User: The target is an acyl carrier protein from Streptomyces.

Target sequence: MRAEAAATIRAFLARRFPDETVEDGQDIFATGLATSLFTMELVRFVERTFGFEVPDRELQMSSFRSIDAMADLVVRMDTASATG

Starting antibody Fv, numbered sequentially along each chain: VH: QVQLVQSGAEVKKPGASVKVSCKASGYTLSLVGISWVRQAPGQGIEWMGWISRKDGSTNYAQKVQGRVTMTTDRSTSTAYMDLRSLRSDDTAVYYCARSRYYRDGGTIFITDIDVWGQGTTVTVSS VL: DVVMTQSPLSLPVTLGQPASISCRSSQSLVDSDGFINLNWFQQRPGQSPRRLIYKGSLRASGVPDRFSGSGSGTDFTLKISRVEAEDVGFYYCMQLLQLPLTFGGGTKVEIK

In silico complex, binder last:
């Protein structure tokens, strides 16, 4: 789950920023690679790709700031479904 | 790890029905469902339909529409496929498979099929 | 319906040599995120299908790196860089652009 999520997110960012190398732990907003408006695009991408609705508490830049952060979000959502 | 465990092999006569079960063990995301596919001897793989684990909504392939009913039981994490009015050309191995999806404008999009059940052989013979 | 055409139907390969399987779709499988809505599956003799490649080029967990997927809007390739004995079986492409999901006809890989 997590490794595949990271690979998918990495591939998406590579297509969006083809001249950049984005490390898994790199904060894409703090380094200026992406704007805060890009966050909405990331939210929709994650929802479409991984099959969950991002809850309001996760609609913030910290959940989407890196490949690692988004992969961790996917794992949290996968774990939350098991408890339901 | 997620596993899909299907019910055992079935032998049926033409005109009968078969109900195949698919129990999920482990974890399932909130917007996942179960696809059902089949593979007849010497033939390729045919998608039969899909059911949402969340709300039970379905989408059936036109070839089997009217003869198939897919259901879920959330309390047991089990999906079912009931195929009626069996014919000899329904002889196949039937698979359930975990399907990730999203909905846009009322339309279902399956984005991945990642885990397959072990298969259930259904033989329809006189 | 999206028609998937797969070739060759039979692919005898010498151990240790590369193998290449082609899949063609009747319409583009590229989505708005730039991903190819195509999976590749392996079905070993007597077993259920196993996902090898998703999104056209991403390797599934536990799949050896000798497997790779590539392609453009309607033409796709699965490559095995060095065929091993365990790679014998059937290989299928499947499109996920739209319902109904449709599969290529399959390619039987065997050791000659």
């Amino acid at each position: 789950m997590r490794a595949e999520a990271a690979a998918t997110i990495r591939a998406f960012l590579a297509r969006r920023f083809p001249d950049e190398t984005v490390e898994d732990g790199q904060d894409i907003f703090a380094t200026g690679l992406a704007t805060s408006l890009f966050t909405m695009e990331l939210v929709r991408f994650v929802e479409r790709t991984f099959g969950f609705e991002v809850p309001d508490r996760e609609l913030q830049m910290s959940s989407f700031r890196s490949i690692d952060a988004m992969a961790d979000l996917v794992v949290r959502m996968d774990t939350a479904s098991a408890t339901g | 790890q997620v596993q899909l465990v299907q019910s055992g092999a079935e032998v049926k006569k033409p005109g009968a029905s078969v109900k195949v079960s698919c129990k999920a063990s482990g974890y399932t995301l909130s917007l996942v469902g179960i696809s059902w596919v089949r593979q007849a001897p010497g033939q390729g793989i045919e998608w039969m339909g899909w059911i949402s684990r969340k709300d039970g909504s379905t989408n059936y392939a036109q070839k089997v529409q009217g003869r198939v009913t897919m259901t879920t039981d959330r309390s047991t994490s089990t999906a079912y496929m009931d195929l009626r009015s069996l014919r000899s050309d329904d002889t196949a191995v039937y698979y359930c498979a975990r399907s990730r999806y999203y909905r846009d404008g009322g339309t279902i999009f399956i984005t991945d099929i990642d885990v397959w059940g072990q298969g259930t052989t259904v033989t329809v013979s006189s | 319906d999206v028609v998937m055409t797969q070739s060759p139907l039979s692919l005898p390969v010498t151990l240790g040599q590369p193998a290449s399987i082609s899949c063609r779709s009747s319409q583009s499988l590229v989505d708005s995120d730039g991903f190819i809505n195509l999976n590749w599956f392996q079905q070993r003799p007597g077993q259920s299908p196993r996902r090898l490649i998703y999104k056209g080029s991403l390797r599934a967990s536990g799949v050896p790196d000798r497997f790779s997927g590539s392609g453009s809007g309607t033409d796709f390739t699965l490559k095995i860089s060095r065929v091993e004995a365990e790679d014998v079986g059937f290989y299928y492409c499947m499109q996920l652009l739209q319902l109904p999901l449709t599969f290529g006809g399959g390619t039987k890989v065997e050791i000659k």

Expert: All structures and binding effects here are model predictions, so experiments might show something different.

User: What does VH Tyr102Leu do?

Expert: It is predicted to bind much more weakly. Tyr102, in CDR-H3, lies against target Arg48, whereas the leucine mutant has no reliable placement on the target. Leucine may be a poor partner for arginine's flat, charged end. The starting sequence remains the working design.

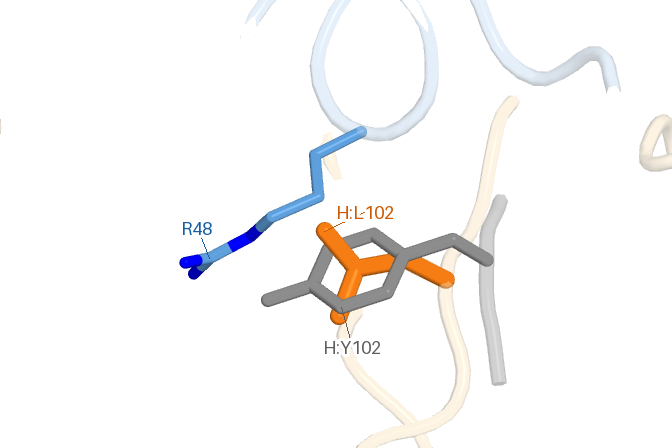
VH Tyr102Leu beside target Arg48, with the old side chain gray, the new one orange and target residues blue. Dashes in these pictures mark polar contacts in a single prediction; the description keeps to bonds found in a majority of the models.

User: What about VH Ser30Thr + VH Leu31Glu?

Expert: The pair is predicted to impair binding. In CDR-H1, Ser30 only grazes target Ser81, while Leu31 packs against target Phe52. The mutant's position is uncertain. A charge beside that phenyl ring could be costly, but the two effects cannot be separated.

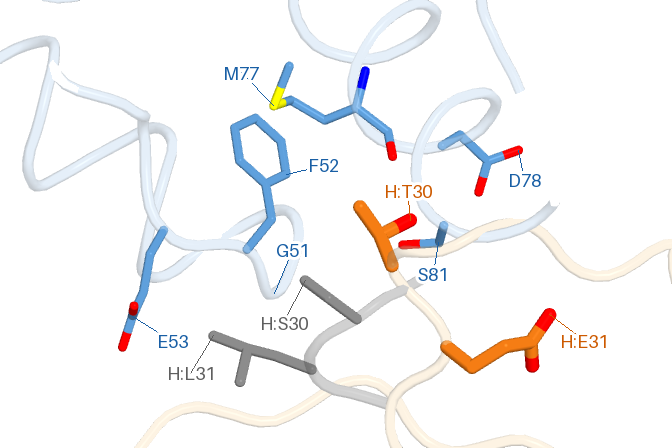
VH Ser30Thr + VH Leu31Glu, laid onto the earlier pose, near target Phe52 and Ser81.

User: And VH Tyr101His + VL Asp33Glu?

Expert: Predicted binding is much weaker. VH Tyr101 just brushes target Gly51. VL Asp33, in CDR-L1, rests against target Phe12 and Phe45 and forms a salt bridge with target Arg48. Glutamate keeps the charge with a longer reach, but no dependable pose emerges to show which substitution is responsible.

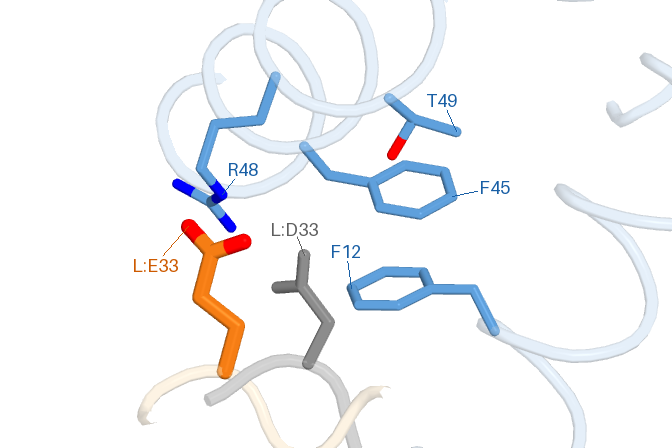
VL Asp33Glu, laid onto the earlier pose, with target Phe12, Phe45 and Arg48.

User: How does VL Lys55His fare?

Expert: This mutant is predicted to bind far more weakly. Lys55, in CDR-L2, touches target Thr8 and Thr49 only lightly, and the histidine version cannot be placed with confidence. Such faint contacts do not explain so large an effect.

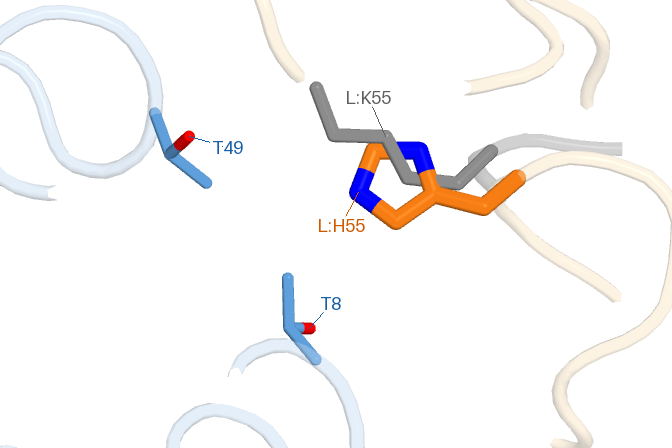
VL Lys55His near target Thr8 and Thr49.

User: What happens with VH Val32Lys?

Expert: It is predicted to improve binding, and it becomes the working design. Val32, in CDR-H1, has no consistent contact, while lysine reaches far enough to brush target Gly51, Phe52, Met77 and Asp78. Elsewhere, VL Phe35 stops packing against target Thr8. A flexible, positive side chain may suit the area near Asp78, though no salt bridge appears.

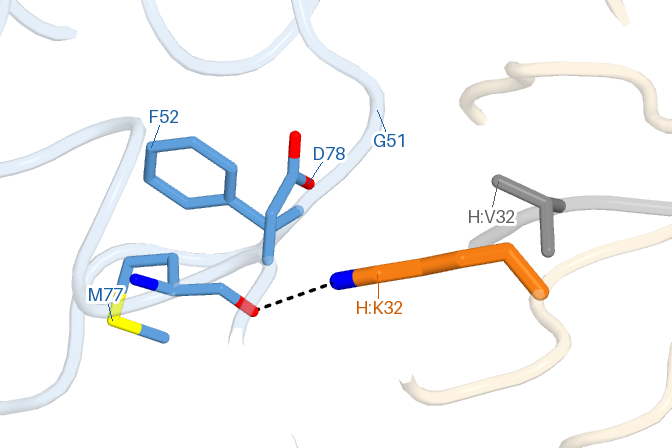
VH Val32Lys with target Gly51, Phe52, Met77 and Asp78.

User: What about VH Tyr102Phe + VL Gly34Ala?

Expert: Together they are predicted to bind more weakly, with no trustworthy pose. VH Tyr102, which lies against target Arg48, loses its hydroxyl. VL Gly34, which skims target Arg15, gains a methyl group that could restrict the backbone of CDR-L1. Either might matter.

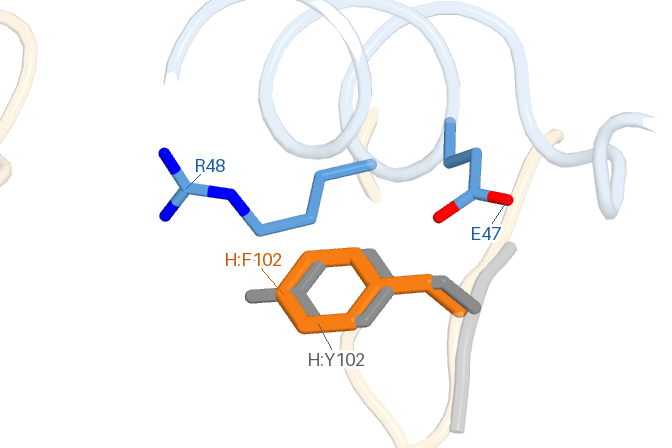
VH Tyr102Phe beside target Glu47 and Arg48.

User: And VH Arg100Thr + VL Ala60Ser?

Expert: This mutant is predicted to bind much more tightly, and both substitutions enter the working design. VH Arg100, in CDR-H3, packs against target Phe50, hydrogen-bonds to its backbone and forms a salt bridge with target Asp78. Threonine trades these for light contact with target Arg48 through Gly51. VL residue 60 grazes target Glu4 either way.

The antibody also shifts. VH Leu29 now packs against target Phe52 and Met77, and VH Thr28 against target Ser81, while VH Thr111 loses a hydrogen bond to the target's Thr49 backbone. Removing the long arginine may let CDR-H1 settle onto a hydrophobic patch, although neither substitution is tested alone.

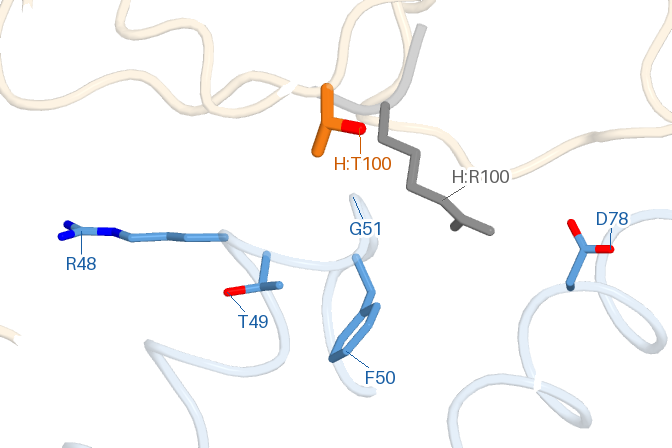
VH Arg100Thr with target Arg48 through Gly51 and Asp78.

User: What does VL Tyr54Asn + VL Ser61Thr give?

Expert: A large drop in predicted binding. The framework residue Tyr54 hydrogen-bonds to target Thr8 and the backbone of target Glu4, and the shorter asparagine makes no lasting contact. Thr61 keeps serine's hydrogen bonds to Glu4 but not its packing, and VL Leu58 loses its packing against target Ala11. Tyrosine's lost reach is a plausible cause, though not an isolated one.

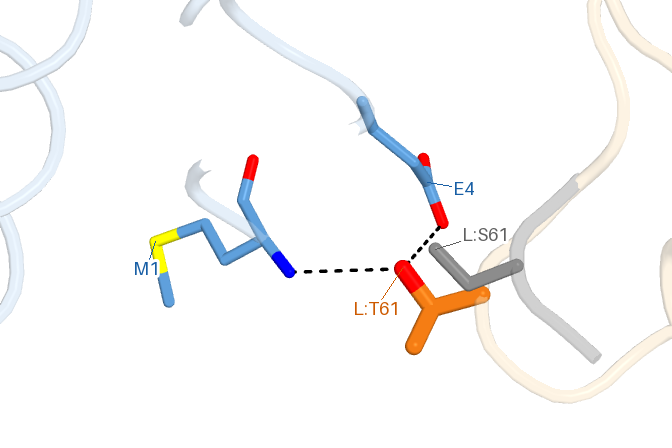
VL Ser61Thr near target Met1 and Glu4.

User: What about VH Thr111Trp + VL Tyr54Asp?

Expert: These are predicted to impair binding severely. In the working design, VH Thr111 in CDR-H3 hydrogen-bonds to the backbone of target Arg48, and VL Tyr54 bonds to target Glu4 and Thr8. The mutant has no reliable pose. Tryptophan may crowd the first site, and aspartate may be repelled by Glu4 at the second.

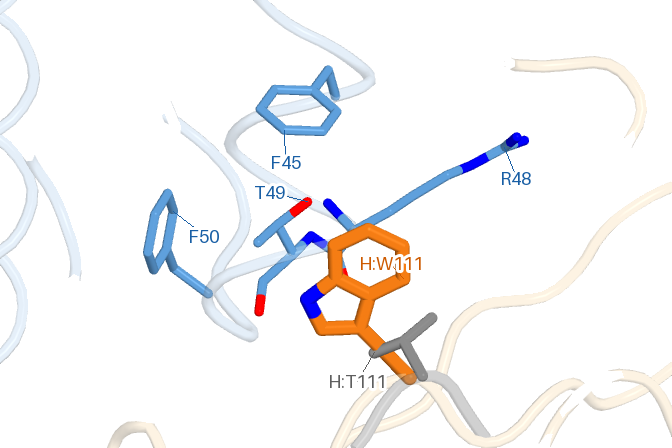
VH Thr111Trp, laid onto the earlier pose, near target Arg48 and Thr49.

User: How does VH Lys32Phe compare?

Expert: It is predicted to bind far more weakly. Lysine now brushes target Phe50 and Gly51, whereas phenylalanine grazes target Met1 and Asp78 in a shifted pose. VH Leu29 leaves target Phe52 and Met77, and VH Leu31 loses its backbone hydrogen bond with target Gly51. Leu31 gains packing against target Asp78 and Ser81, and VH Thr111 bonds to the target's Thr49 backbone, but these apparently do not compensate.

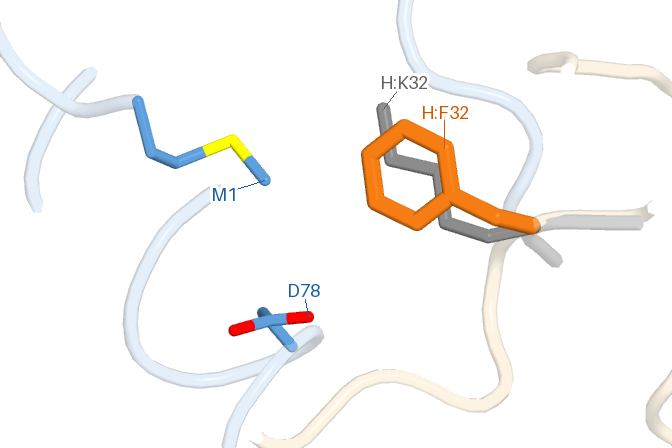
VH Lys32Phe near target Met1 and Asp78, with the old binder laid onto the new pose.

User: And VH Leu31Phe + VH Lys32Val?

Expert: The prediction is much weaker binding. Phe31 still packs against target Gly51 and Phe52 but lacks the backbone hydrogen bond, and Val32 has no steady contact. VH Thr28 and Leu29 lose their packing too. VH Ser30 gains contact with target Ser81, and VL Asp33 a salt bridge with target Arg48, yet the disturbance to CDR-H1 seems to outweigh them.

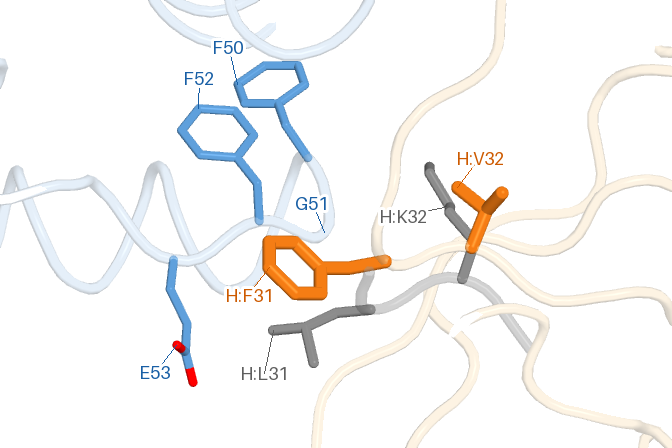
VH Leu31Phe + VH Lys32Val beside target Phe50 through Glu53.

User: What about VH Tyr27Trp + VL Ser60Tyr?

Expert: Enlarging both is predicted to impair binding greatly. VH Trp27 loses tyrosine's faint contact with target Asp78, while VL Tyr60 packs against target Glu4, which serine only grazes. VH Thr28 again comes away from target Ser81, and VH Leu29 from target Phe52 and Met77. Either bulky ring could be unseating CDR-H1.

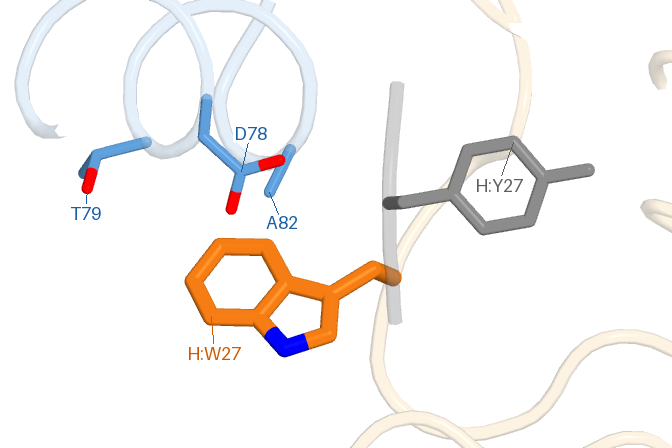
VH Tyr27Trp near target Asp78, Thr79 and Ala82.

User: What happens with VH Thr111His + VL Ser57Lys?

Expert: The mutant is predicted to bind much more weakly, and its placement is uncertain. Histidine replaces the threonine that bonds to the target's Arg48 backbone. Lysine, in CDR-L2, brings a positive charge near target Arg15, which serine lightly touches. Crowding and repulsion are both possible explanations.

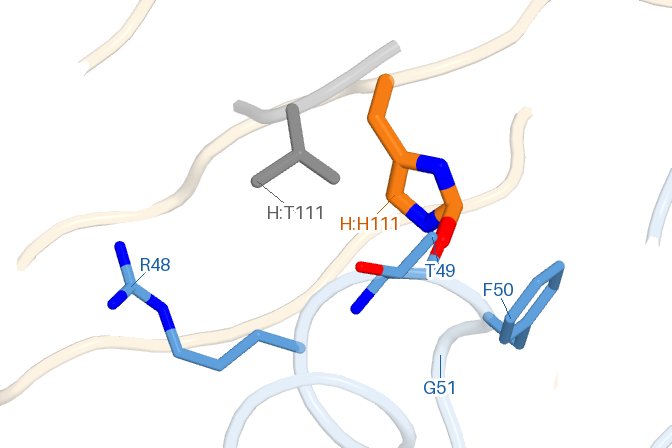
VH Thr111His with target Arg48 through Gly51.

User: And VH Lys32Arg?

Expert: Arginine is predicted to impair binding. It grazes target Met1 and Asp78 instead of Phe50 and Gly51. As with phenylalanine, VH Leu29 loses its packing and VH Leu31 its backbone bond, although VH Ser30 gains a hydrogen bond to target Ser81 and VL Asp33 packs against target Phe45. Positive charge alone seems insufficient, so lysine's slimmer tip may matter.

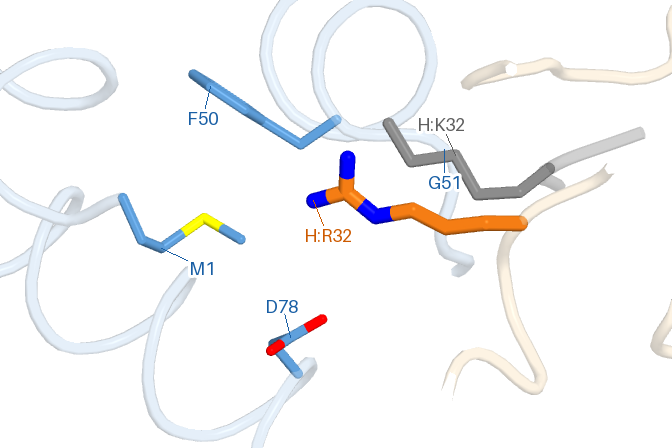
VH Lys32Arg with target Met1, Phe50, Gly51 and Asp78.

User: What does VH Leu31Ile do?

Expert: It is predicted to bind more weakly. Isoleucine keeps the packing against target Gly51 and Phe52, but the backbone hydrogen bond disappears, along with the packing of VH Thr28 and Leu29. Branching close to the backbone may alter the loop's shape.

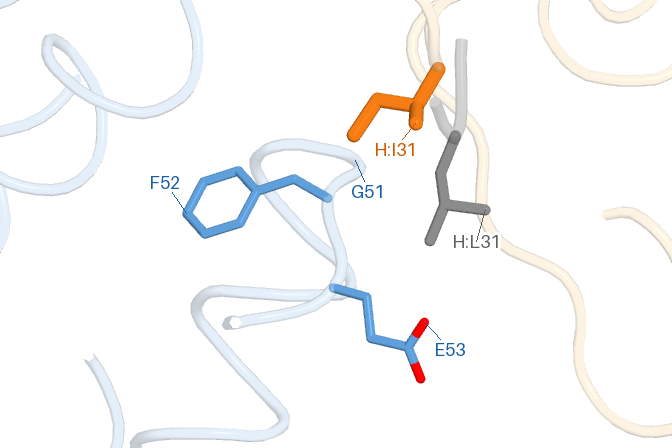
VH Leu31Ile beside target Gly51, Phe52 and Glu53.

User: How about VL Asp33Tyr + VL Asn37Asp?

Expert: This pair is predicted to bind more tightly and joins the working design. Asp33 at this stage packs only against target Phe12, while tyrosine covers target Phe45 as well. A ring plausibly suits that aromatic patch better than a carboxylate. Residue 37 makes no steady contact in either form, though an indirect contribution is possible.

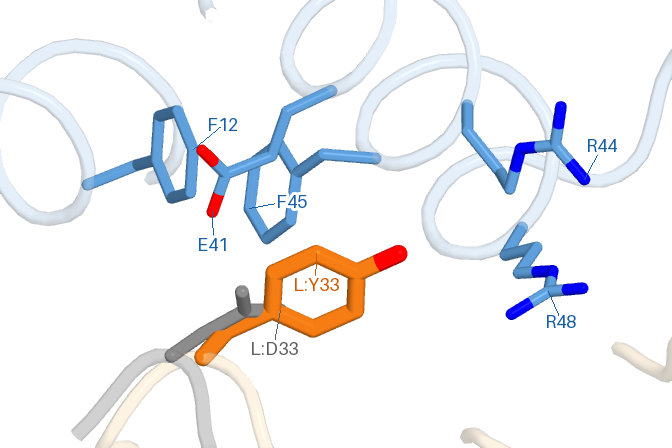
VL Asp33Tyr with target Phe12, Phe45 and Arg48.

User: And VH Tyr102His + VL Tyr33Asp?

Expert: Predicted binding becomes far weaker. VH His102 still lies against target Arg48, and VL Asp33 against target Phe12 and Phe45, so the contact partners do not explain it. The result fits a preference for tyrosine at VL 33, but histidine may share responsibility.

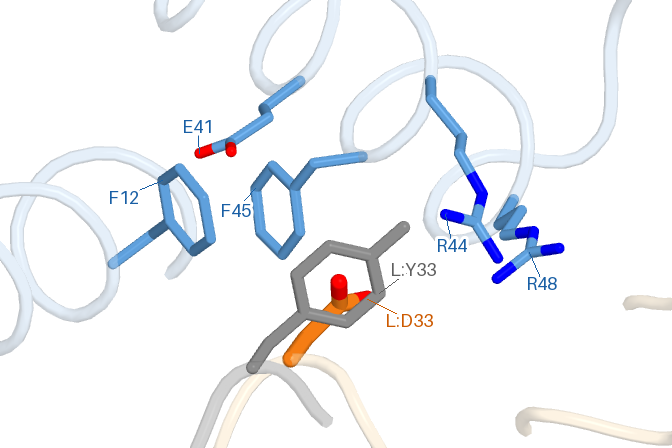
VL Tyr33Asp with target Phe12, Phe45 and Arg48.

User: What about VH Tyr102Asp?

Expert: Predicted binding is essentially unchanged, so the working design keeps tyrosine. Aspartate maintains the packing against target Arg48 and adds a salt bridge. VH Thr28 gains hydrogen bonds with target Asp78, and VL Tyr33 also packs against Arg48. Charge pairing may make up for the missing ring, something leucine cannot offer.

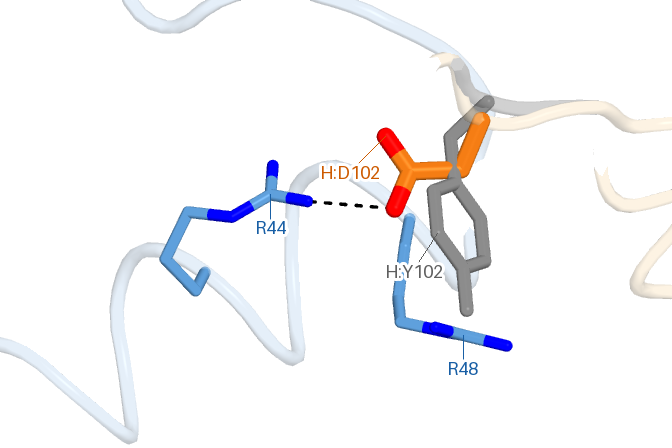
VH Tyr102Asp near target Arg44 and Arg48.

User: Which design comes out best overall?

Expert: The one carrying VH Val32Lys + VH Arg100Thr + VL Asp33Tyr + VL Asn37Asp + VL Ala60Ser. It is predicted to bind much more tightly than the start, with a confidently modelled interface.

Final sequence: VH: QVQLVQSGAEVKKPGASVKVSCKASGYTLSLKGISWVRQAPGQGIEWMGWISRKDGSTNYAQKVQGRVTMTTDRSTSTAYMDLRSLRSDDTAVYYCARSTYYRDGGTIFITDIDVWGQGTTVTVSS VL: DVVMTQSPLSLPVTLGQPASISCRSSQSLVDSYGFIDLNWFQQRPGQSPRRLIYKGSLRSSGVPDRFSGSGSGTDFTLKISRVEAEDVGFYYCMQLLQLPLTFGGGTKVEIK

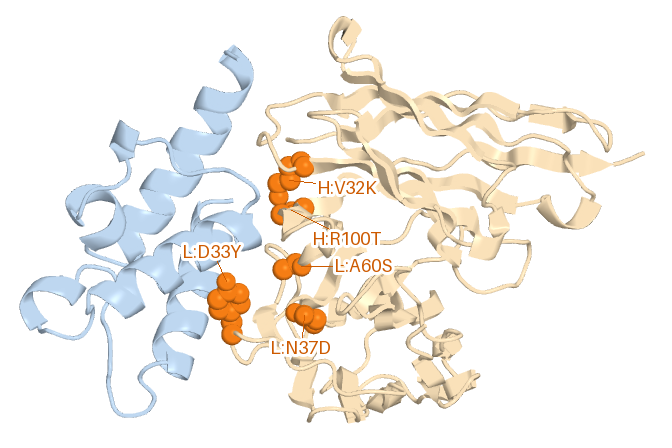
The whole final complex, with the target pale blue, the binder pale orange and the side chains that differ from the start as orange spheres.

User: What does this target want from a binder?

Expert: The predictions favor hydrophobic packing on two patches, supported by hydrogen bonds. At the first, VH Leu29 covers target Phe52 and Met77, while VH Leu31 packs against target Gly51 and Phe52 and bonds to the Gly51 backbone. Nearby, lysine is the preferred residue tried at VH 32, a small threonine at VH 100 rests on target Phe50, and VH Lys54 pairs with target Glu53.

At the second, aromatic VL Tyr33 and Phe35 cover target Phe12 and Phe45. Target Arg48 accepts tyrosine or aspartate at VH 102, and its backbone bonds to the small, polar VH Thr111. Target Glu4 is held by a salt bridge from VL Arg51 and hydrogen bonds from VL Ser61 and Tyr54. That tyrosine also reaches target Thr8, where VL Lys55 and Leu58 pack.

The predictions argue against isoleucine at VH 31, phenylalanine or arginine at VH 32, leucine at VH 102 and histidine at VL 55. Shortening VL Tyr54 or enlarging VH Thr111 also looks unfavorable, though only paired substitutions support this. An extra salt bridge need not help, and once VH Leu29 sits on its patch, every mutant seen to dislodge it is predicted to bind more weakly.